# Reading a Nanobody Interface, Mutation by Mutation

The target is a Helicobacter protein related to the alpha subunit of succinyl-CoA synthetase, possibly one domain of it: MDFDIEHGDHSTTELILQYKYLAIVGLSPDPSRESHRVAAYLQEQGYHITPVYPDDSKPILGQKVYKTLSAALQDKHKRGETIFVVVVFRKPEAVLEVAKEMLQNDPIPLVFWMQLGIKNAEAKALLEAKGVVVVEDKCMLVEHQKLF

The binder is a nanobody, whose three variable loops (CDR1, CDR2 and CDR3) face the target. Its starting sequence: QVQLQESGGGLVQAGGSLRLSCAASGSIFILNAMGWYRQAPGKEREFVAGIYSTGSTDYADSVKGRFTISRDNAKNTVYLQMNSLKPEDTAVYYCAVFNPAGVRSPGKVWDNPDYWGQGTQVTVSS

Every structure and outcome below was computed, and no experiment has yet tested any of them. Numbers run sequentially along each chain.

## The site on the target

The site combined greasy and polar surface. Target residues Leu15, Ile16, Tyr19, Val111 and Val133 offered a hydrophobic patch, Phe84, Pro107, Ile108 and Leu110 a second one, and Gly80, Glu81 and Thr82 a more polar edge. In the starting model, binder Leu31 in CDR1 packed against Tyr19, Leu110, Val111 and Val133. In CDR2, Tyr52 lay on Phe84 and Pro107, while the side chain of Ser56 hydrogen-bonded to the backbone of Ile108. In CDR3, Ala101 met Tyr19 and Pro106 met Gly80. Each trial altered two binder residues of the incumbent, the best design so far.

## CDR2 and the neighboring loops

Trial 1 combined p.Tyr52Ile and p.Thr54Ser, both in CDR2. All told, the double variant was predicted to bind the target much more weakly, so the incumbent stayed. Tyr52 had packed on the target's Phe84 and Pro107, and Thr54 on Ile108, Leu110 and Val132. The variant's pose was too uncertain to show new contacts. Losing the aromatic ring at position 52 may have hurt, but the trial did not separate the two mutations.

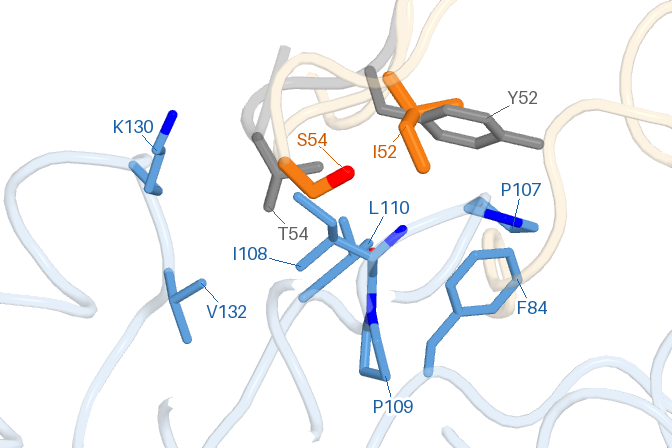
Old side chains (gray) and new ones (orange) for p.Tyr52Ile and p.Thr54Ser, laid onto the earlier pose near target residues Phe84, Ile108, Leu110 and Val132 (blue). Only one of the repeated predictions is pictured each time, with dashes for its possible hydrogen bonds; the text goes by what most predictions agree on, which may be fewer bonds.

Trial 2 combined p.Ser27His in CDR1 and p.Asn99Pro in CDR3. Should both be adopted, the model expected the target to be held far more weakly; neither was kept. Ser27 had only brushed Ile5 and Glu6 of the target, and Asn99 had only brushed Tyr19. Again no reliable pose emerged. Proline restricts the backbone, which may have disturbed CDR3, though this remains a guess.

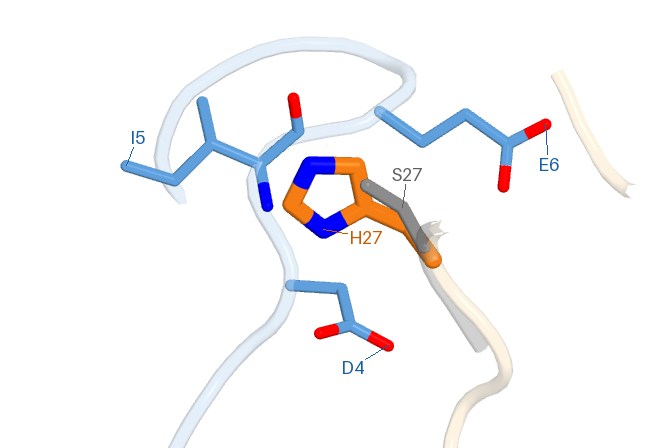
The p.Ser27His mutation, laid onto the earlier pose beside target residues Asp4, Ile5 and Glu6.

Trial 3 combined p.Thr57Val in CDR2 and p.Pro106Thr in CDR3. The modeled complex suggested that the pair, versus the incumbent, tightened binding to the target, and both mutations were carried forward. Position 57 stayed at the margin, near target Asp106, before and after. Pro106 had packed on Gly80, whereas Thr106 made only slight contact there. These contacts do not explain the gain.

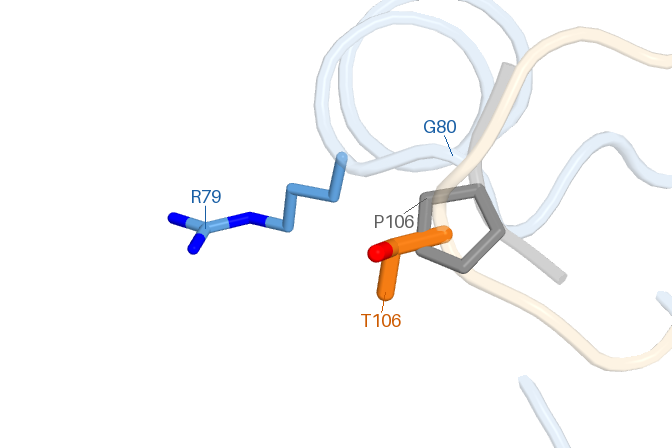
The p.Pro106Thr mutation beside target residues Arg79 and Gly80.

## The CDR1 patch and the polar edge

Trial 4 combined p.Ser27Ile and p.Leu31Ile, both in CDR1. Versus the incumbent, the variant was predicted to bind far worse, and it was dropped. Ser27 had sat loosely near the target's Glu6 and His7, while Leu31 was buried against Tyr19, Leu110, Val111 and Val133. The new pose could not be trusted. Isoleucine is as greasy as leucine but differently branched, so shape may have mattered at position 31.

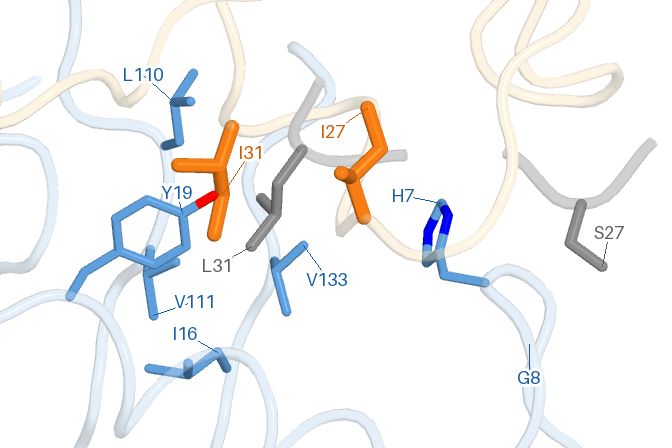
The p.Ser27Ile and p.Leu31Ile mutations near target residues His7, Tyr19, Leu110, Val111 and Val133.

Trial 5 combined p.Phe98Ala and p.Ser105Arg, both in CDR3. Modeling suggested that, upon these changes, the binder gained affinity for the target, and both joined the incumbent. Position 98 had no steady target contact with either residue. Ser105 had lightly touched Gly80; Arg105 reached Arg79, Gly80 and Glu81, also lightly. Attraction between Arg105 and the acidic Glu81 may have helped, but the contribution of p.Phe98Ala was not isolated.

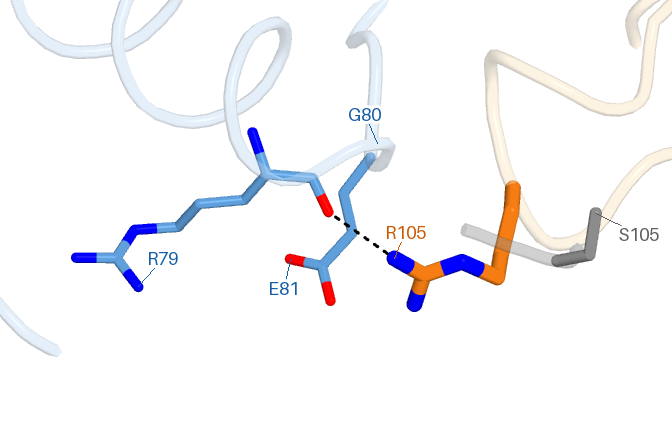
The p.Ser105Arg mutation near target residues Arg79, Gly80 and Glu81.

Trial 6 combined p.Arg105Ser and p.Thr106Trp, neighbors in CDR3. Looking at this pair, the predicted binding verdict was unfavorable, and the incumbent remained. Thr106 had hydrogen-bonded to Thr82 of the target and, backbone to backbone, to Gly80. Trp106 instead packed across His77, Thr82, Phe84, Pro107 and Ile108, while Ser105 packed on Gly80. Binder Arg104 even gained a salt bridge with Glu81 and a backbone hydrogen bond with Thr82. More contact did not mean a better prediction; the lost threonine hydrogen bonds may have been part of the cost.

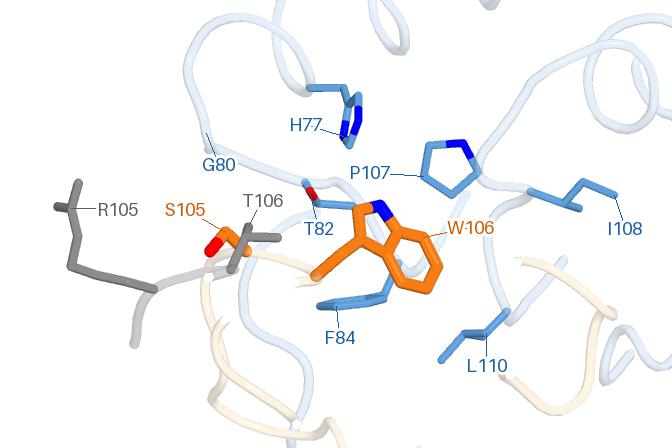
The p.Arg105Ser and p.Thr106Trp mutations, with the old binder laid onto the new pose, near target residues His77, Gly80, Thr82, Phe84 and Ile108.

## CDR1 and the arginines of CDR3

Trial 7 combined p.Ile30Thr in CDR1 and p.Arg104Leu in CDR3. All told, the double variant was predicted to bind the target more weakly, and neither mutation was kept. Ile30 had packed on His7 and Val133 of the target; Thr30 only grazed Val133. Arg104 had been near Tyr21 and Gly80, and Leu104 formed a hydrogen bond to Tyr21 through its own backbone. The less greasy threonine probably suited Val133 less well.

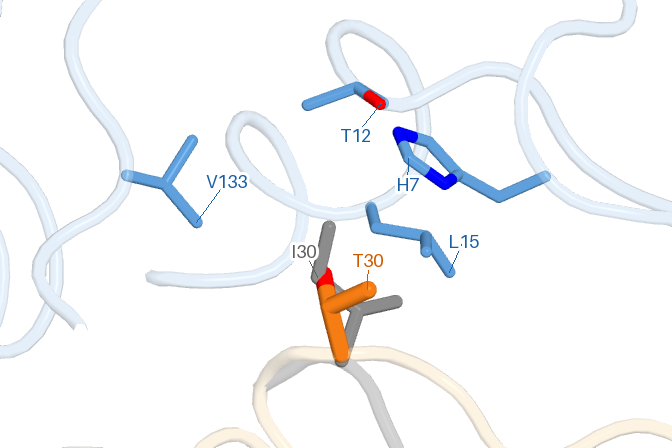
The p.Ile30Thr mutation near target residues His7, Thr12, Leu15 and Val133.

Trial 8 combined p.Ser27Leu in CDR1 and p.Arg105Tyr in CDR3. Should both be adopted, the prediction was that the target would be held far more weakly, so the incumbent stood. Leu27 came near the target's Phe3 and Ile5, where Ser27 had no steady contact. Tyr105 gave up the arginine's light contacts with Arg79 and Glu81, packed on Tyr21 and Phe84, and hydrogen-bonded to the backbone of Thr82. Yet the binder shifted, and Leu31 lost Ile16, Leu110 and Val111. That loss of greasy contact may have outweighed the gains.

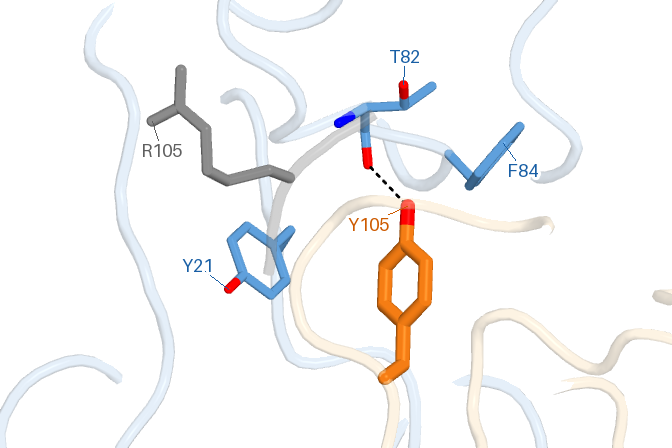
The p.Arg105Tyr mutation, with the old binder laid onto the new pose, near target residues Tyr21, Thr82 and Phe84.

Trial 9 combined p.Phe29Asn in CDR1 and p.Val57Thr in CDR2, the latter restoring the starting residue. The modeled complex suggested that the pair, versus the incumbent, tightened binding to the target; both were carried forward. Phe29 had no steady target contact in the incumbent, while Asn29 packed on Leu15. Position 57 had none before or after. The contact with Leu15 may have contributed, but the mutations were not tested apart.

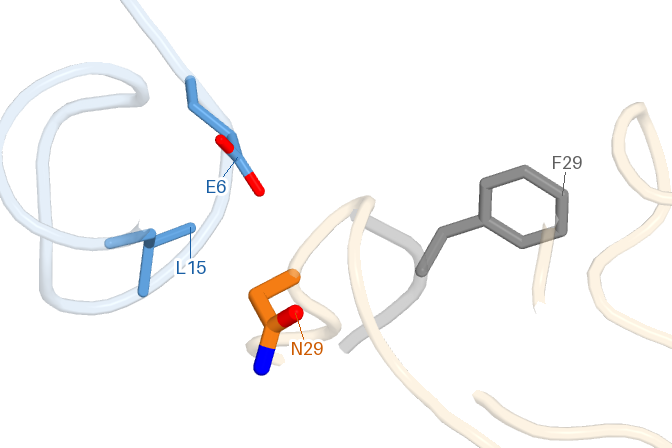
The p.Phe29Asn mutation, with the old binder laid onto the new pose, near target residues Glu6 and Leu15.

## The middle of CDR3

Trial 10 combined p.Pro100Ile and p.Gly102Glu. Versus the incumbent, the variant was predicted to bind far worse, and it was set aside. Pro100 had packed on the target's Tyr19, Phe84 and Leu110; Ile100 kept Tyr19 and Leu110 but lost Phe84. Gly102 had grazed Gln18, and Glu102 made no steady contact. The missing Phe84 contact may account for some of the drop.

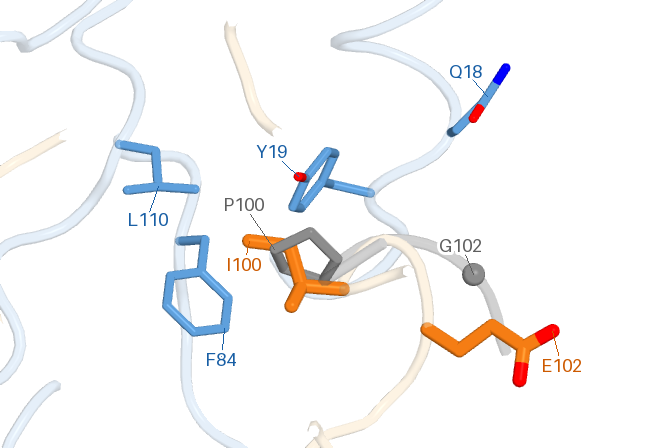
The p.Pro100Ile and p.Gly102Glu mutations near target residues Gln18, Tyr19, Phe84 and Leu110.

Trial 11 combined p.Ala101Arg and p.Gly102Arg. Modeling suggested that, upon these changes, the binder lost affinity for the target, leaving the incumbent in place. Ala101 had packed on Gln18 and Tyr19. Arg101 kept both, added Leu15, hydrogen-bonded to Gln18 and formed a salt bridge with Asp4 of the target, which Arg102 also approached. Meanwhile, Leu31 lost Ile16. The bulk of the arginines may have disturbed the neighboring fit.

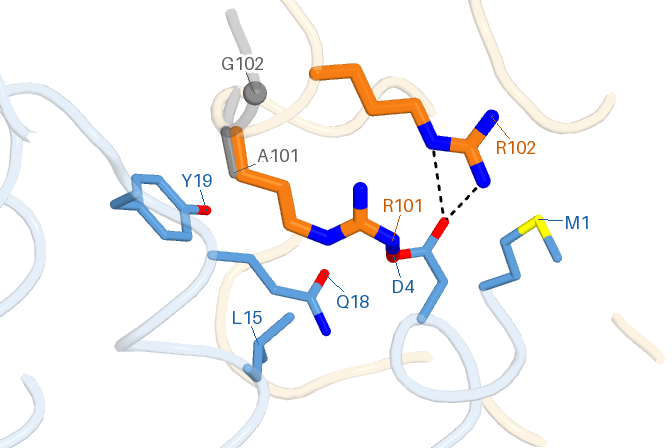
The p.Ala101Arg and p.Gly102Arg mutations near target residues Asp4, Leu15, Gln18 and Tyr19.

Trial 12 combined p.Ser27Gly in CDR1 and p.Asn99His in CDR3. Looking at this pair, the predicted binding verdict was strongly unfavorable, and neither was retained. Ser27 had lightly touched the target's Gly8, and Asn99 had touched Gln18 and Tyr19; neither replacement kept a steady contact. Such slight losses do not readily explain so large a drop.

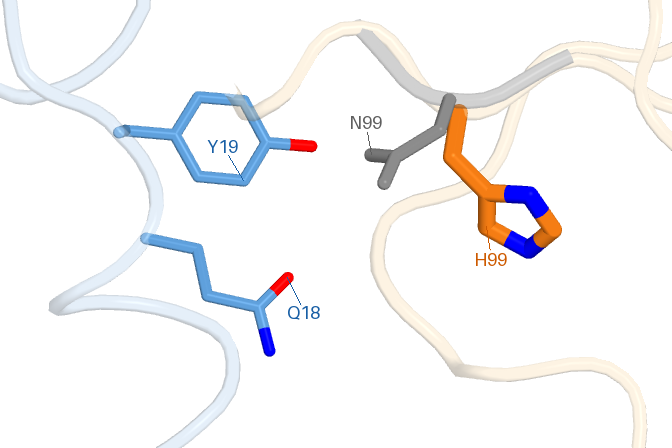
The p.Asn99His mutation near target residues Gln18 and Tyr19.

Trial 13 combined p.Ser27Thr in CDR1 and p.Ala101Leu in CDR3. All told, the double variant was predicted to bind the target much more weakly, so the incumbent held. Thr27 packed on and hydrogen-bonded to Asp4 of the target, and Leu101 packed on Ile16 and Tyr19, where Ala101 had met Gln18 and Tyr19. But the pose moved: Leu31 lost Ile16 and Tyr19, and Pro100 lost Tyr19. The larger Leu101 may have pushed these neighbors aside.

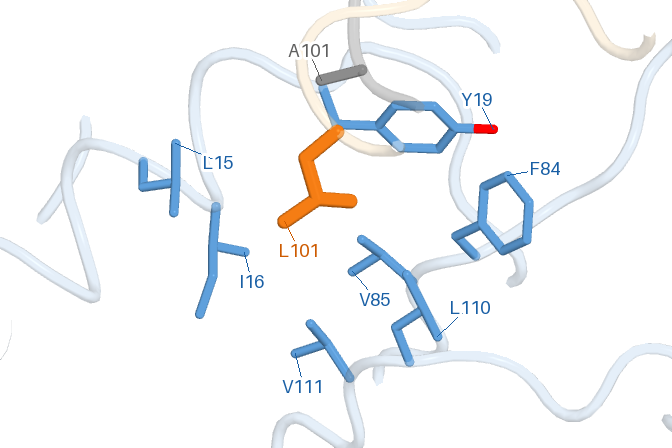
The p.Ala101Leu mutation near target residues Ile16, Tyr19, Leu110 and Val111.

## CDR2 against the Ile108 to Leu110 loop

Trial 14 combined p.Thr54Asn in CDR2 and p.Thr106His in CDR3. Should both be adopted, the model expected the target to be held far more weakly; the incumbent was unchanged. Asn54 kept the side-chain hydrogen bond to the backbone of Ile108 and packing on Leu110, but lost packing on Ile108 and Val132. His106 lost Thr106's contacts with Thr82 and Phe84. The binder shifted, costing Ile30, Leu31 and Tyr52 one contact each, although Asn29 gained a hydrogen bond to Thr12. Asparagine's greater polarity may have suited the greasy side of this pocket poorly.

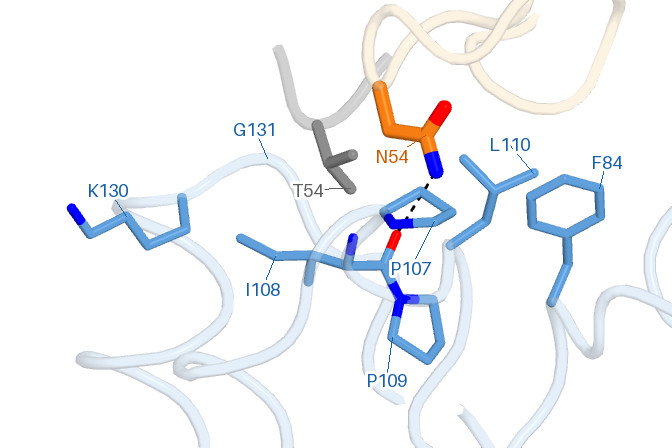
The p.Thr54Asn mutation near target residues Ile108, Leu110 and Gly131.

Trial 15 combined p.Tyr52Phe and p.Ser53Asn, both in CDR2. The modeled complex suggested that the pair, versus the incumbent, loosened binding to the target, and it was not adopted. Phe52 still packed on Phe84 and Leu110, as Tyr52 had. Ser53 had lightly touched Leu110, Lys130 and Gly131; the side chain of Asn53 hydrogen-bonded to the backbone of Gly131. The contacts do not explain the weaker prediction.

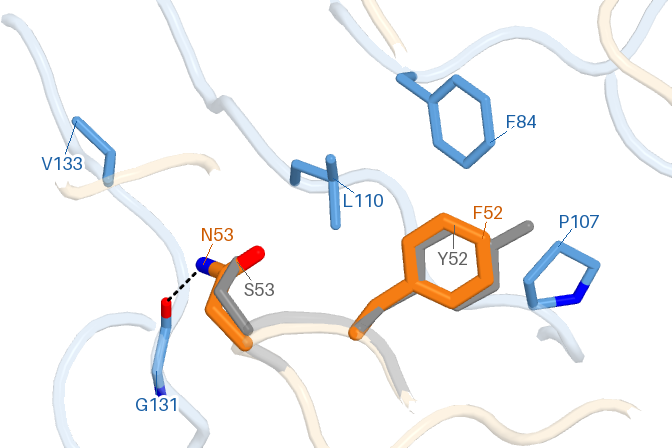
The p.Tyr52Phe and p.Ser53Asn mutations near target residues Phe84, Leu110 and Gly131.

The overall best was therefore the incumbent from trial 9, predicted to bind far better than the start. It carried p.Phe29Asn, p.Phe98Ala, p.Ser105Arg and p.Pro106Thr: QVQLQESGGGLVQAGGSLRLSCAASGSINILNAMGWYRQAPGKEREFVAGIYSTGSTDYADSVKGRFTISRDNAKNTVYLQMNSLKPEDTAVYYCAVANPAGVRRTGKVWDNPDYWGQGTQVTVSS

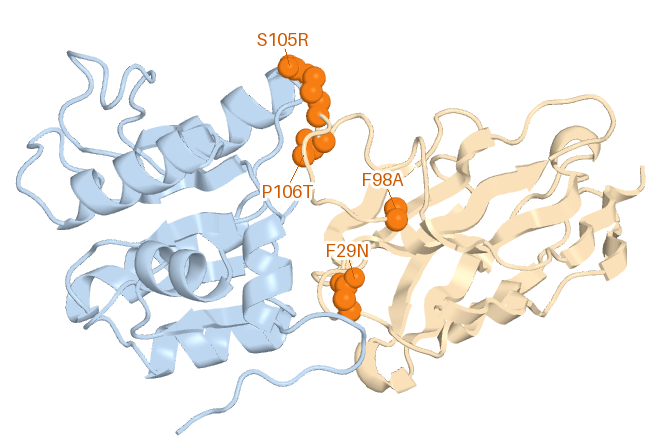
The whole final complex, with the target in pale blue, the binder in pale orange and the side chains changed from the start as orange spheres.

## What this target wants from a binder

The predictions favored a greasy core with polar contacts around it. In CDR1, Leu31 filled the patch formed by Leu15, Ile16, Tyr19, Val111 and Val133, with Ile30 on Val133 and Asn29 on Leu15. In CDR2, the aromatic Tyr52 covered Phe84 and Leu110. Thr54 combined packing with a hydrogen bond to the backbone of Ile108, and Ser56 made a similar bond while packing on Pro107.

In CDR3, Pro100 and the small Ala101 fitted around Tyr19; both larger residues tried at 101 came with weaker predictions. At the polar edge, the final model paired Arg105 with Glu81 in a salt bridge, and Thr106 with Thr82 in a hydrogen bond.

The predictions advise against disturbing Leu31's packing, even to gain a new salt bridge or hydrogen bond elsewhere. They also favor keeping Ser27 and Asn99, although every change there was paired with another. That doubt applies throughout: since mutations always came in twos, these preferences belong to combinations, and the share of each residue remains uncertain.